# An antibody Fv against a RelE/ParE family toxin

Target, a type II toxin-antitoxin system RelE/ParE family toxin from Thalassospira: MVIWSDHALSQLGQIHRYISETAPHYARHVSDTIADKSETLADFSARGRIVPEIGNPQIREIAVFSWRLIYQTDSGQTVIIAILHQRQSFTLPPTDND

Starting Fv: VH: QVQLVQSGAEVKKPGSSVKVSCKASGGNINKLALSWVRQAPGQGLEWMGWILHLLDRRNYAQKFQGRVIITADESSNTAYMELNSLKSEDTAVYYCAKDLQIGGRSRFFGRRRILDIWGQGTMVTVSS VL: DIVLTQTPLSLPVSLGDQASISCRSSQSLLDSDGDNYLHWYLQKPGQSPKLLIYKASNRESGVPDRFSGSGSGTDFTLKISRVEAEDLGVYFCSQGNPGYGITFGAGTKLELK

Here is the predicted structure of the unmutated complex.
Amino acid sequence: MVIWSDHALSQLGQIHRYISETAPHYARHVSDTIADKSETLADFSARGRIVPEIGNPQIREIAVFSWRLIYQTDSGQTVIIAILHQRQSFTLPPTDND
Amino acid sequence: QVQLVQSGAEVKKPGSSVKVSCKASGGNINKLALSWVRQAPGQGLEWMGWILHLLDRRNYAQKFQGRVIITADESSNTAYMELNSLKSEDTAVYYCAKDLQIGGRSRFFGRRRILDIWGQGTMVTVSS
Amino acid sequence: DIVLTQTPLSLPVSLGDQASISCRSSQSLLDSDGDNYLHWYLQKPGQSPKLLIYKASNRESGVPDRFSGSGSGTDFTLKISRVEAEDLGVYFCSQGNPGYGITFGAGTKLELK
């Protein structure tokens, strides 16, 4: 099962809103693709690369368009913890702080 | 924990409209997928439509297309269901309900709707 | 549209009885992920519906273990091993699969004899 943190959900909403200002159909396409790719991590959680800023093998990312979908794996559970633009640096978000 | 509190009972004349509110607490309306479900007296449950404000998505049951408008207002943390051109058969209790799938226990957003938290219901009576 | 047919529509019981409620779907609710997307709600008198069982067999938090769900594909069953007074009300099965909207069974009223 893939779980989304509140922080990652907020970031998804911000990305959607940002793109929607000029390209609402593309915004839907991006958010749908992010969600679809996140679901694949239930079965293939090791497919993403280790987040280079962190270096922890349990914190990985996949690329979806120009976005970094950052997730944590532990004991068969996958949590989407952040979505960042490919130019942004990742820092660990506060746990359950929304 | 999320709670949904709905507006009070309403009495309406045929041909008028009603707008029922659903205020979220313990959660952000922006992060919730909400359905509206109605129940005529002594009858079963009937789904009307759905909104996910975070991604500006909504969908209506075919029966209510053209008569129902579902919206949300992030600043007041409130969702709304407006039903137009009321008839006596629209007399029912109207519920808002939260989808379990948002907030990470299920597959992707609003695609498989499981309603885990319900508002208290709003009685709307349409009488001539 | 997916039609859900519940039987019986009325189920008179004595406290302590086992109760069994059937839900049949016009289409398979078994997903390619291996899960059956059929849900059960309980509406007690004067209250809103509450989620009881999701994905055929998973109890929602706070639901007593005397409730169990089973079934696959088109045929599903809700069982109550020992009916208590707090279990009385109307039980609805439901599905919410993509492209079909949410549909509900007609309900089964669990009531005292």
């Amino acid at each position: 099962m893939v779980i989304w943190s509140d922080h990652a959900l907020s970031q998804l909403g911000q990305i959607h809103r940002y793109i929607s200002e000029t390209a609402p159909h593309y915004a839907r396409h991006v958010s749908d693709t992010i969600a679809d790719k996140s679901e694949t991590l239930a079965d293939f959680s090791a497919r993403g690369r280790i987040v280079p800023e962190i270096g922890n093998p349990q914190i990985r990312e996949i690329a979806v368009f120009s976005w970094r979908l950052i997730y944590q794996t532990d004991s068969g559970q996958t949590v989407i913890i952040a979505i960042l633009h490919q130019r942004q640096s990742f820092t660990l978000p506060p746990t359950d702080n929304d | 924990q999320v709670q949904l509190v709905q507006s009070g009972a309403e009495v309406k004349k045929p041909g008028s409209s009603v707008k029922v509110s659903c205020k979220a607490s313990g959660g952000n309306i922006n992060k919730l997928a909400l359905s509206w479900v109605r129940q005529a007296p002594g009858q079963g449950l009937e789904w009307m439509g759905w909104i996910l404000h975070l991604l500006d998505r909504r969908n209506y049951a075919q029966k209510f297309q053209g008569r129902v408008i579902i919206t949300a207002d992030e600043s007041s943390n409130t969702a709304y269901m407006e039903l137009n051109s009321l008839k006596s058969e629209d007399t029912a209790v109207y519920y808002c309900a939260k989808d379990l799938q948002i907030g990470g226990r299920s597959r992707f957003f609003g695609r498989r709707r499981i309603l885990d938290i319900w508002g208290q219901g709003t009685m709307v009576t349409v009488s001539s | 549209d997916i039609v859900l047919t519940q039987t019986p529509l009325s189920l008179p019981v004595s406290l302590g009885d086992q109760a069994s409620i059937s839900c049949r779907s016009s289409q398979s609710l078994l997903d390619s992920d291996g899960d059956n997307y059929l849900h059960w709600y309980l509406q007690k008198p004067g209250q809103s519906p509450k989620l009881l069982i999701y994905k055929a067999s998973n109890r929602e938090s706070g639901v007593p273990d005397r409730f169990s769900g089973s079934g696959s594909g088109t045929d599903f069953t809700l069982k109550i091993s020992r009916v208590e007074a707090e279990d009385l009300g109307v039980y609805f099965c439901s599905q919410g699969n993509p492209g079909y909207g949410i549909t509900f069974g007609a309900g089964t009223k669990l009531e005292l004899k």

The site comprised the toxin's N-terminal strand, the helix carrying Leu9 and His16, and an acidic helical stretch around Asp32 and Asp36. Numbering is sequential along each chain; antibody residues are marked VH or VL, and unmarked residues belong to the target. All structures and binding outcomes described here were computed, not measured.

The starting Fv served as the initial working design. Each mutant was built on the working design and compared with it.

## CDR-H2 and CDR-H3 at the helices

The first mutation, VH aspartate 56 to tyrosine, replaced a residue that grazed His16. Modelling suggested that it greatly loosened binding, and it was dropped. No reliable pose emerged, and so faint an original contact did not explain the loss.

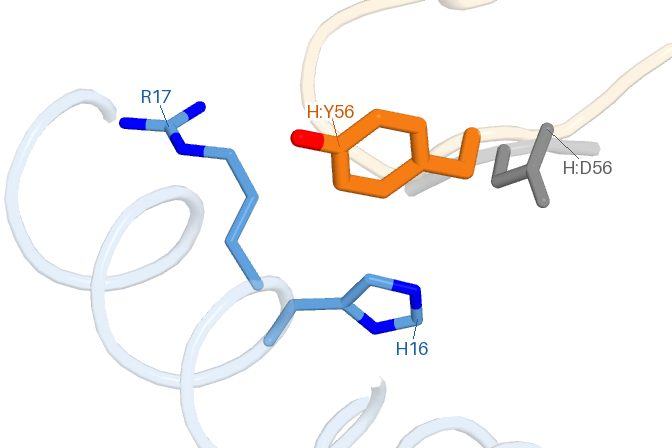
VH aspartate 56 to tyrosine beside His16 and Arg17, with the old side chain gray, the new one orange and target residues blue. Each close-up shows one of several predicted models, with close polar atoms joined by dashes; a bond that most other predictions lack is treated as absent in the text.

VH phenylalanine 109 to tyrosine added a hydroxyl to a ring lying against Trp4, Leu12 and Ala35. Predicted recognition was poorer, so phenylalanine stayed. The mutant could not be placed with confidence; burying a polar group on this hydrophobic patch may have been costly.

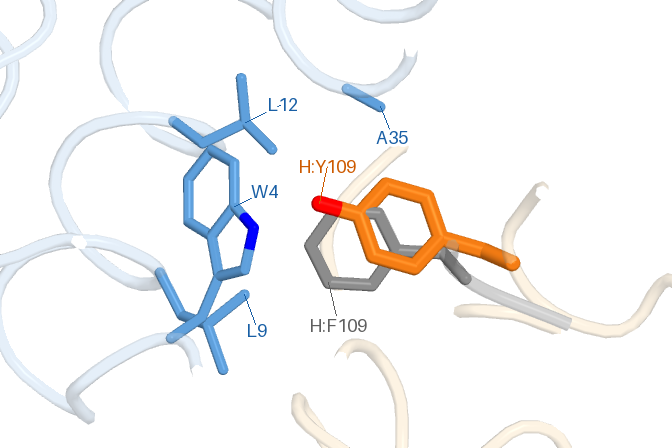
VH phenylalanine 109 to tyrosine with Trp4, Leu9, Leu12 and Ala35.

VH leucine 55 to isoleucine altered a residue that touched Leu12, His16 and Ser31 and hydrogen-bonded to His16 through its backbone. Computed binding came out about equal, and leucine was retained. Isoleucine preserved these contacts, suggesting that either branching pattern fitted.

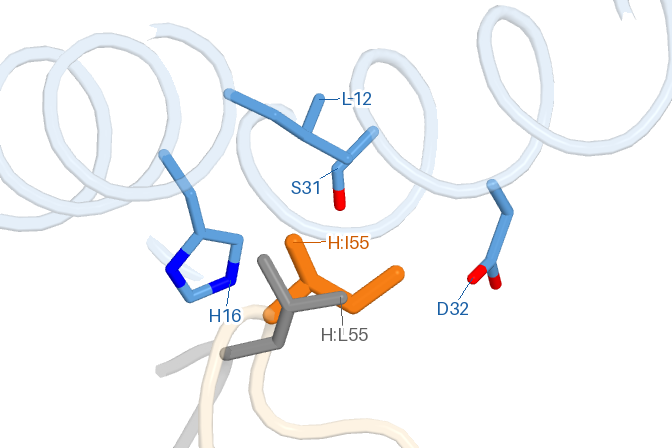
VH leucine 55 to isoleucine with Leu12, His16, Ser31 and Asp32.

VH arginine 57 to glutamine neutralized a residue that hydrogen-bonded to Ser31 and formed a salt bridge with Asp32, close to the like-charged Arg28. The model indicated much looser binding, and arginine remained. With no dependable pose, the likeliest inference was that pairing with Asp32 outweighed any repulsion from Arg28.

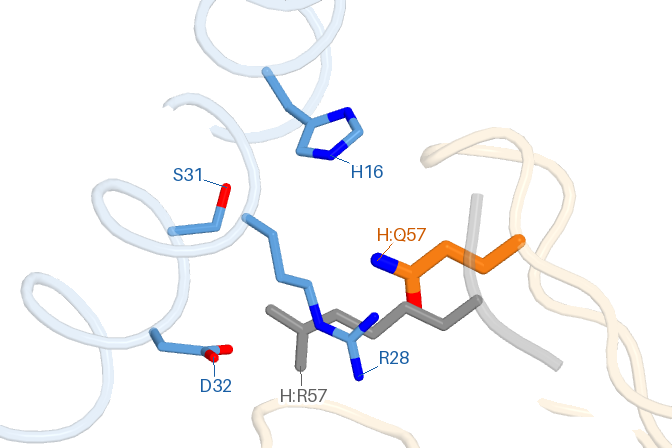
VH arginine 57 to glutamine with His16, Arg28, Ser31 and Asp32.

## Around the Leu9 helix

VH asparagine 30 to aspartate changed a CDR-H1 residue that only brushed Arg17. Predicted recognition was better, and this mutant became the working design. The aspartate made no persistent contact, though longer-range attraction to Arg17 might have helped.

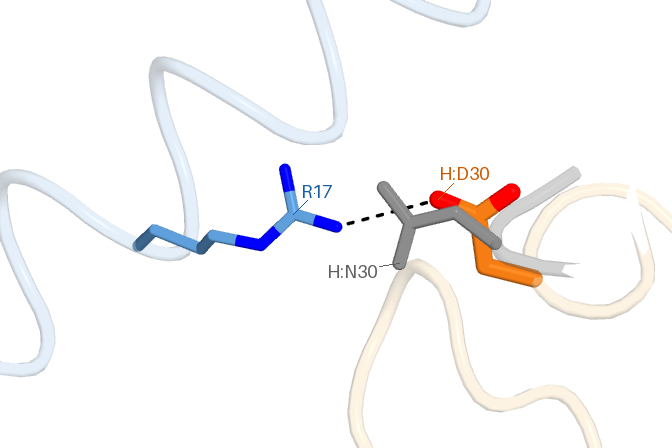
VH asparagine 30 to aspartate near Arg17.

VH leucine 54 to phenylalanine enlarged a side chain resting on Leu9 and Gly13. Binding came out weaker in the prediction, and leucine was kept. The ring touched the same residues, but VH Lys31 lost its packing and salt bridge with Asp6, perhaps because the added bulk disturbed the fit along the helix.

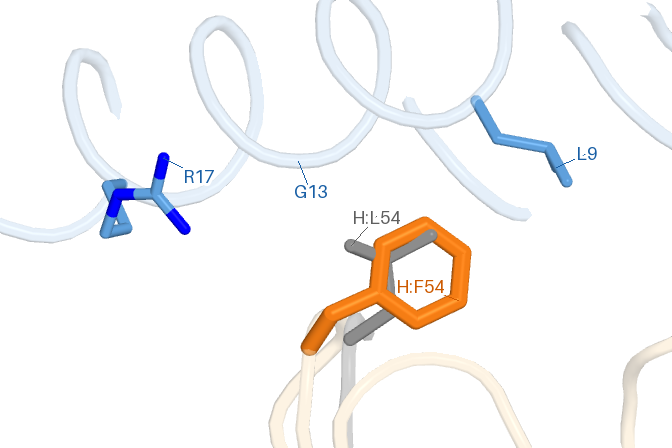
VH leucine 54 to phenylalanine with Leu9, Gly13 and Arg17.

The next mutant combined VH arginine 57 to valine with VH phenylalanine 109 to tyrosine. The arginine had paired with Asp32, and the ring had contacted Trp4, Leu9, Leu12 and Ala35. The calculation suggested far looser binding, and neither mutation was adopted. The pose was uncertain and the two effects inseparable, although both positions had already proved sensitive.

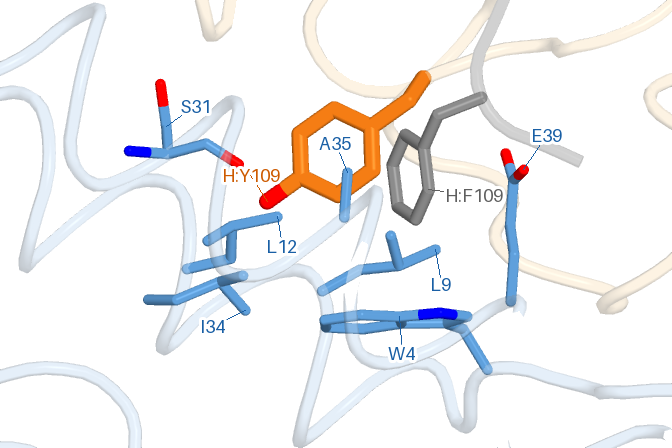
VH phenylalanine 109 to tyrosine, with the mutant laid onto the earlier pose, near Trp4, Leu9, Leu12 and Ala35.

## The charged margins

VH phenylalanine 108 to lysine was paired with VH arginine 111 to asparagine. The ring had leaned on Glu39, while the arginine bridged to Asp36 and Glu39. Modelled recognition was poorer, and the pair was discarded. The pose shifted, and neither new residue held a lasting contact. Losing the salt bridges was a plausible cause, but neither mutation was tested alone.

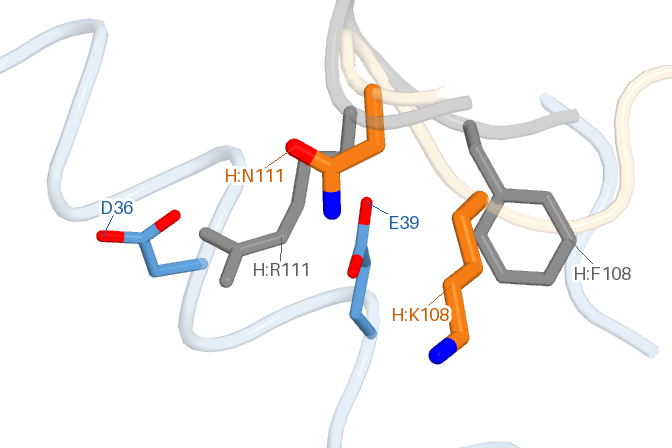
VH phenylalanine 108 to lysine and VH arginine 111 to asparagine with Asp36 and Glu39.

VH phenylalanine 108 to tyrosine made a gentler change to the ring beside Glu39. Predicted binding came out about level, leaving the working design unchanged. The tyrosine lay against Trp4 and Leu9 instead, while VH Arg105 gained a backbone hydrogen bond with Val2 and a salt bridge with Asp43. The loop seemed to have found a comparable alternative arrangement.

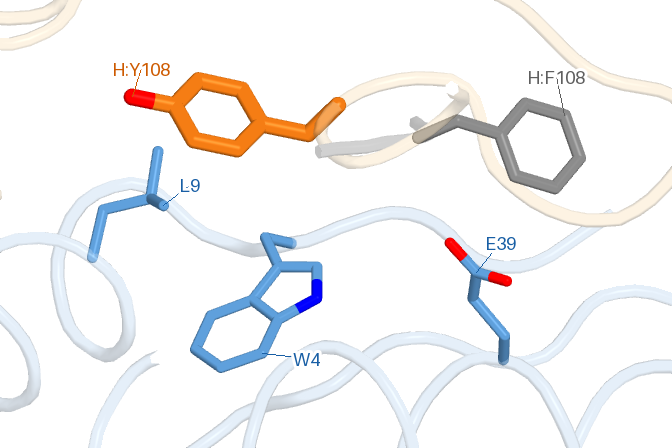
VH phenylalanine 108 to tyrosine with Trp4, Leu9 and Glu39.

VH aspartate 30 to glutamate lengthened a side chain that had no regular partner. The modelled complex suggested essentially unchanged binding, so aspartate stayed. Glutamate reached Arg17 and formed a salt bridge, whose benefit may have been offset by desolvation and lost flexibility.

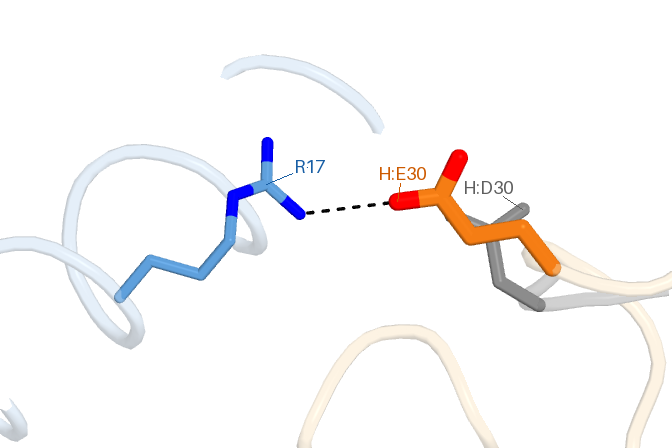
VH aspartate 30 to glutamate near Arg17.

## CDR-H3 and the N-terminal strand

VH serine 106 to tyrosine was introduced together with VH arginine 107 to threonine. The serine had lacked a consistent contact, and the arginine had skimmed Met1 and Val2. Predicted recognition was far better, and both entered the working design.

In a shifted pose, VH Tyr106 made a backbone-to-backbone hydrogen bond with Trp4, hydrogen-bonded to Asp6, and lay against Asp6 and Leu9. VH Thr107 rested on Met1. VH Arg105 gained packing with Trp4 and Val79 and a salt bridge with Asp98, while VH Lys31 stopped packing against Asp6. The pair probably seated the loop along the strand, though neither could be credited alone.

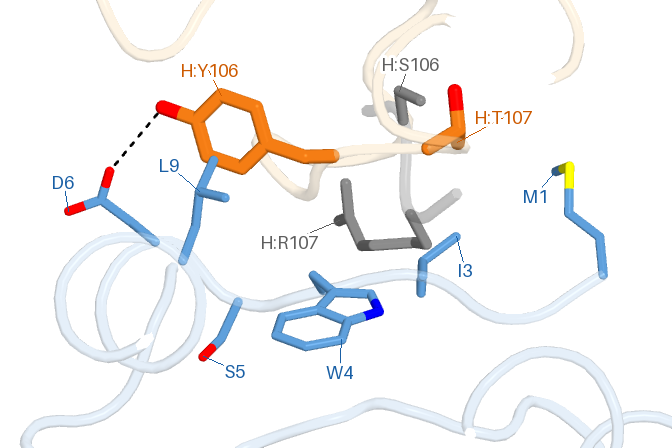
VH serine 106 to tyrosine and VH arginine 107 to threonine, with the old binder laid onto the new pose, near Met1, Trp4, Asp6 and Leu9.

VH arginine 105 to serine shortened a residue that stretched over Ile3, Trp4 and Val79 and paired with Asp98. Computed binding came out weaker, and arginine was retained. The pose moved: serine hydrogen-bonded to the Val2 backbone, and VH Tyr106 lost its bonds to Trp4 and Asp6. The arginine had apparently helped hold its neighbor in register.

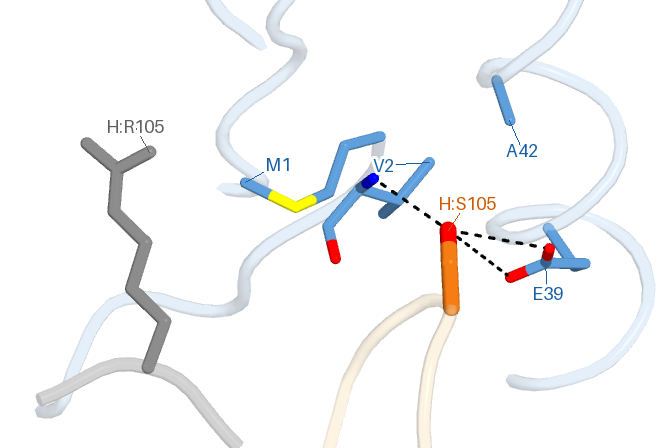
VH arginine 105 to serine, with the old binder laid onto the new pose, near Met1, Val2 and Glu39.

VH arginine 105 to isoleucine put a nonpolar residue at the same position, facing the strands and Asp98. Modelling pointed to much looser binding, and the mutant was set aside. In another displaced pose, isoleucine scarcely reached Trp4, and VH Tyr106 again lost those hydrogen bonds. Hydrophobicity seemed unable to replace arginine's reach and charge.

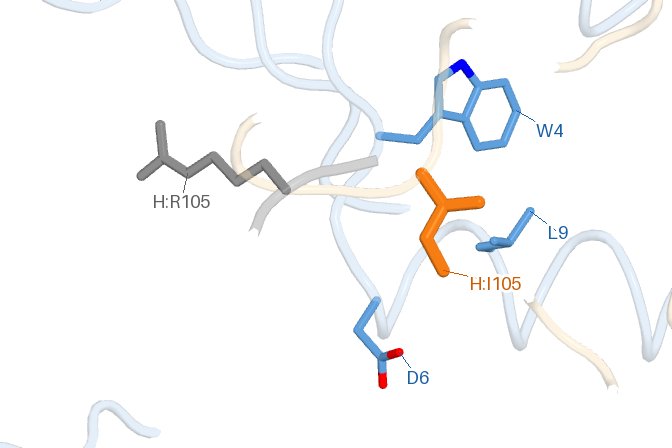
VH arginine 105 to isoleucine, with the old binder laid onto the new pose, near Trp4, Asp6 and Leu9.

VH phenylalanine 109 to leucine trimmed the side chain covering Trp4, Leu9, Leu12 and Ala35. Predicted recognition improved, and leucine joined the working design. It touched only Trp4 and Leu9, and VH Leu55 lost contact with Ser31. The reduced contacts did not explain the gain, though a compact, branched residue may have fitted with less strain.

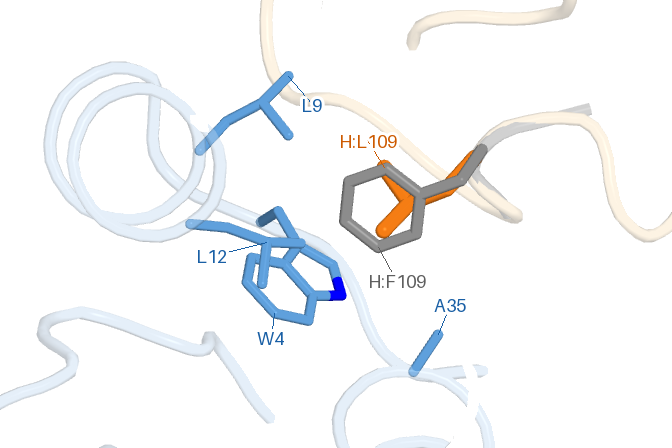
VH phenylalanine 109 to leucine with Trp4, Leu9, Leu12 and Ala35.

## The surface from Trp4 to His16

VH leucine 55 to tyrosine accompanied VH tyrosine 106 to leucine. The former residue had contacted Leu12 and His16, the latter Trp4, Asp6 and Leu9. Binding came out far weaker in the model, and both were rejected. VH Tyr55 kept the old contacts and added Ser31, whereas VH Leu106 retained only the backbone bond to Trp4. Lost contacts with Asp6 and Leu9 may have mattered, but crowding at VH position 55 could not be excluded.

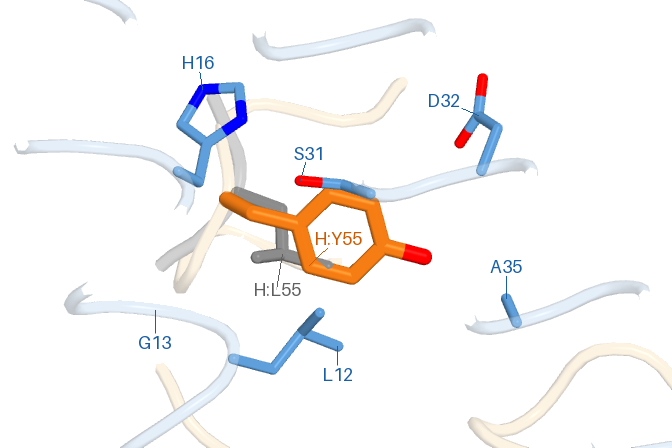
VH leucine 55 to tyrosine with Leu12, His16 and Ser31.

VH leucine 109 to methionine exchanged the branched side chain on Trp4 and Leu9 for a linear one. The predicted complex suggested greatly loosened binding, so leucine stayed. Methionine found no stable contact, and VH Arg111 lost its bridge to Glu39. A flexible chain perhaps anchored the loop less well than leucine or phenylalanine.

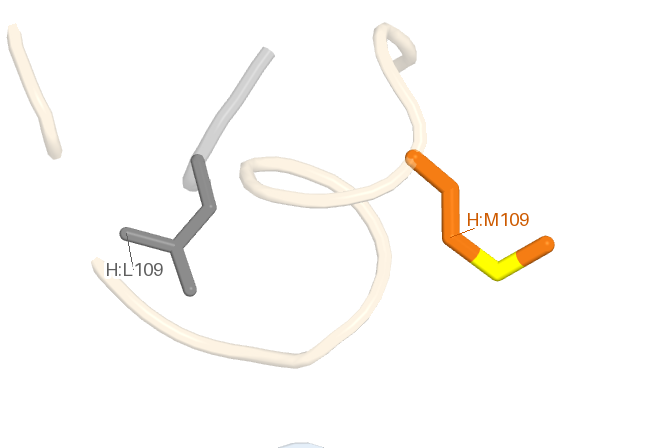
VH leucine 109 to methionine, with the old binder laid onto the new pose and no target residue close enough to draw.

VH leucine 55 to tyrosine was also combined with VH arginine 111 to asparagine, altering the residues that met Leu12 and His16 and bridged to Asp36 and Glu39, respectively. Predicted recognition was far poorer, and the working design stood. No trustworthy pose was obtained. Each mutation had appeared in another unfavorable pair, so their individual costs remained unresolved.

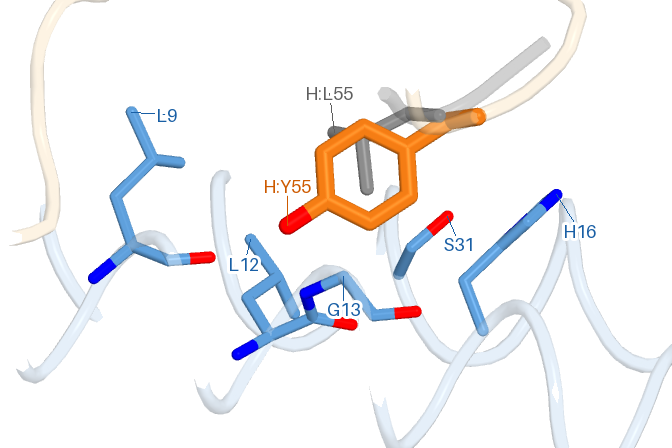
VH leucine 55 to tyrosine, with the mutant laid onto the earlier pose, near Leu12, His16 and Ser31.

## The assembled interface

The best design carried VH Asp30, Tyr106, Thr107 and Leu109. It had a confidently modelled interface and was predicted to bind far better than the starting Fv.

Final Fv: VH: QVQLVQSGAEVKKPGSSVKVSCKASGGNIDKLALSWVRQAPGQGLEWMGWILHLLDRRNYAQKFQGRVIITADESSNTAYMELNSLKSEDTAVYYCAKDLQIGGRYTFLGRRRILDIWGQGTMVTVSS VL: DIVLTQTPLSLPVSLGDQASISCRSSQSLLDSDGDNYLHWYLQKPGQSPKLLIYKASNRESGVPDRFSGSGSGTDFTLKISRVEAEDLGVYFCSQGNPGYGITFGAGTKLELK

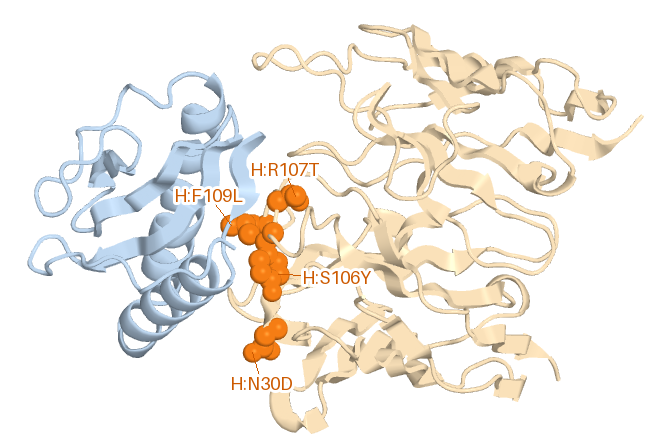
The final complex, with the target pale blue, the binder pale orange and side chains differing from the start as orange spheres.

VH carried nearly the whole interface, with VL Lys55 touching Met1. The predictions favored VH Tyr106, introduced with VH Thr107, along the N-terminal strand, and leucine at VH position 109 against Trp4 and Leu9. Along the adjoining helix, they favored leucine at VH position 54, leucine or isoleucine at 55, and an acidic residue at 30.

Positive side chains met the target's acids: VH Arg57 at Asp32, VH Arg105 at Asp98, VH Arg111 at Asp36 and Glu39, and VH Lys31 at Asp6. Single mutations supported only the first two directly.

The predictions argued against replacing those arginines with neutral residues, placing aromatic rings at VH positions 54 or 56, or using tyrosine or methionine at VH position 109. Tyrosine at VH position 55 and leucine at 106 were disfavored only in combinations. Overall, the models favored snug hydrophobic packing flanked by complementary charges, and an extra contact did not by itself improve predicted binding.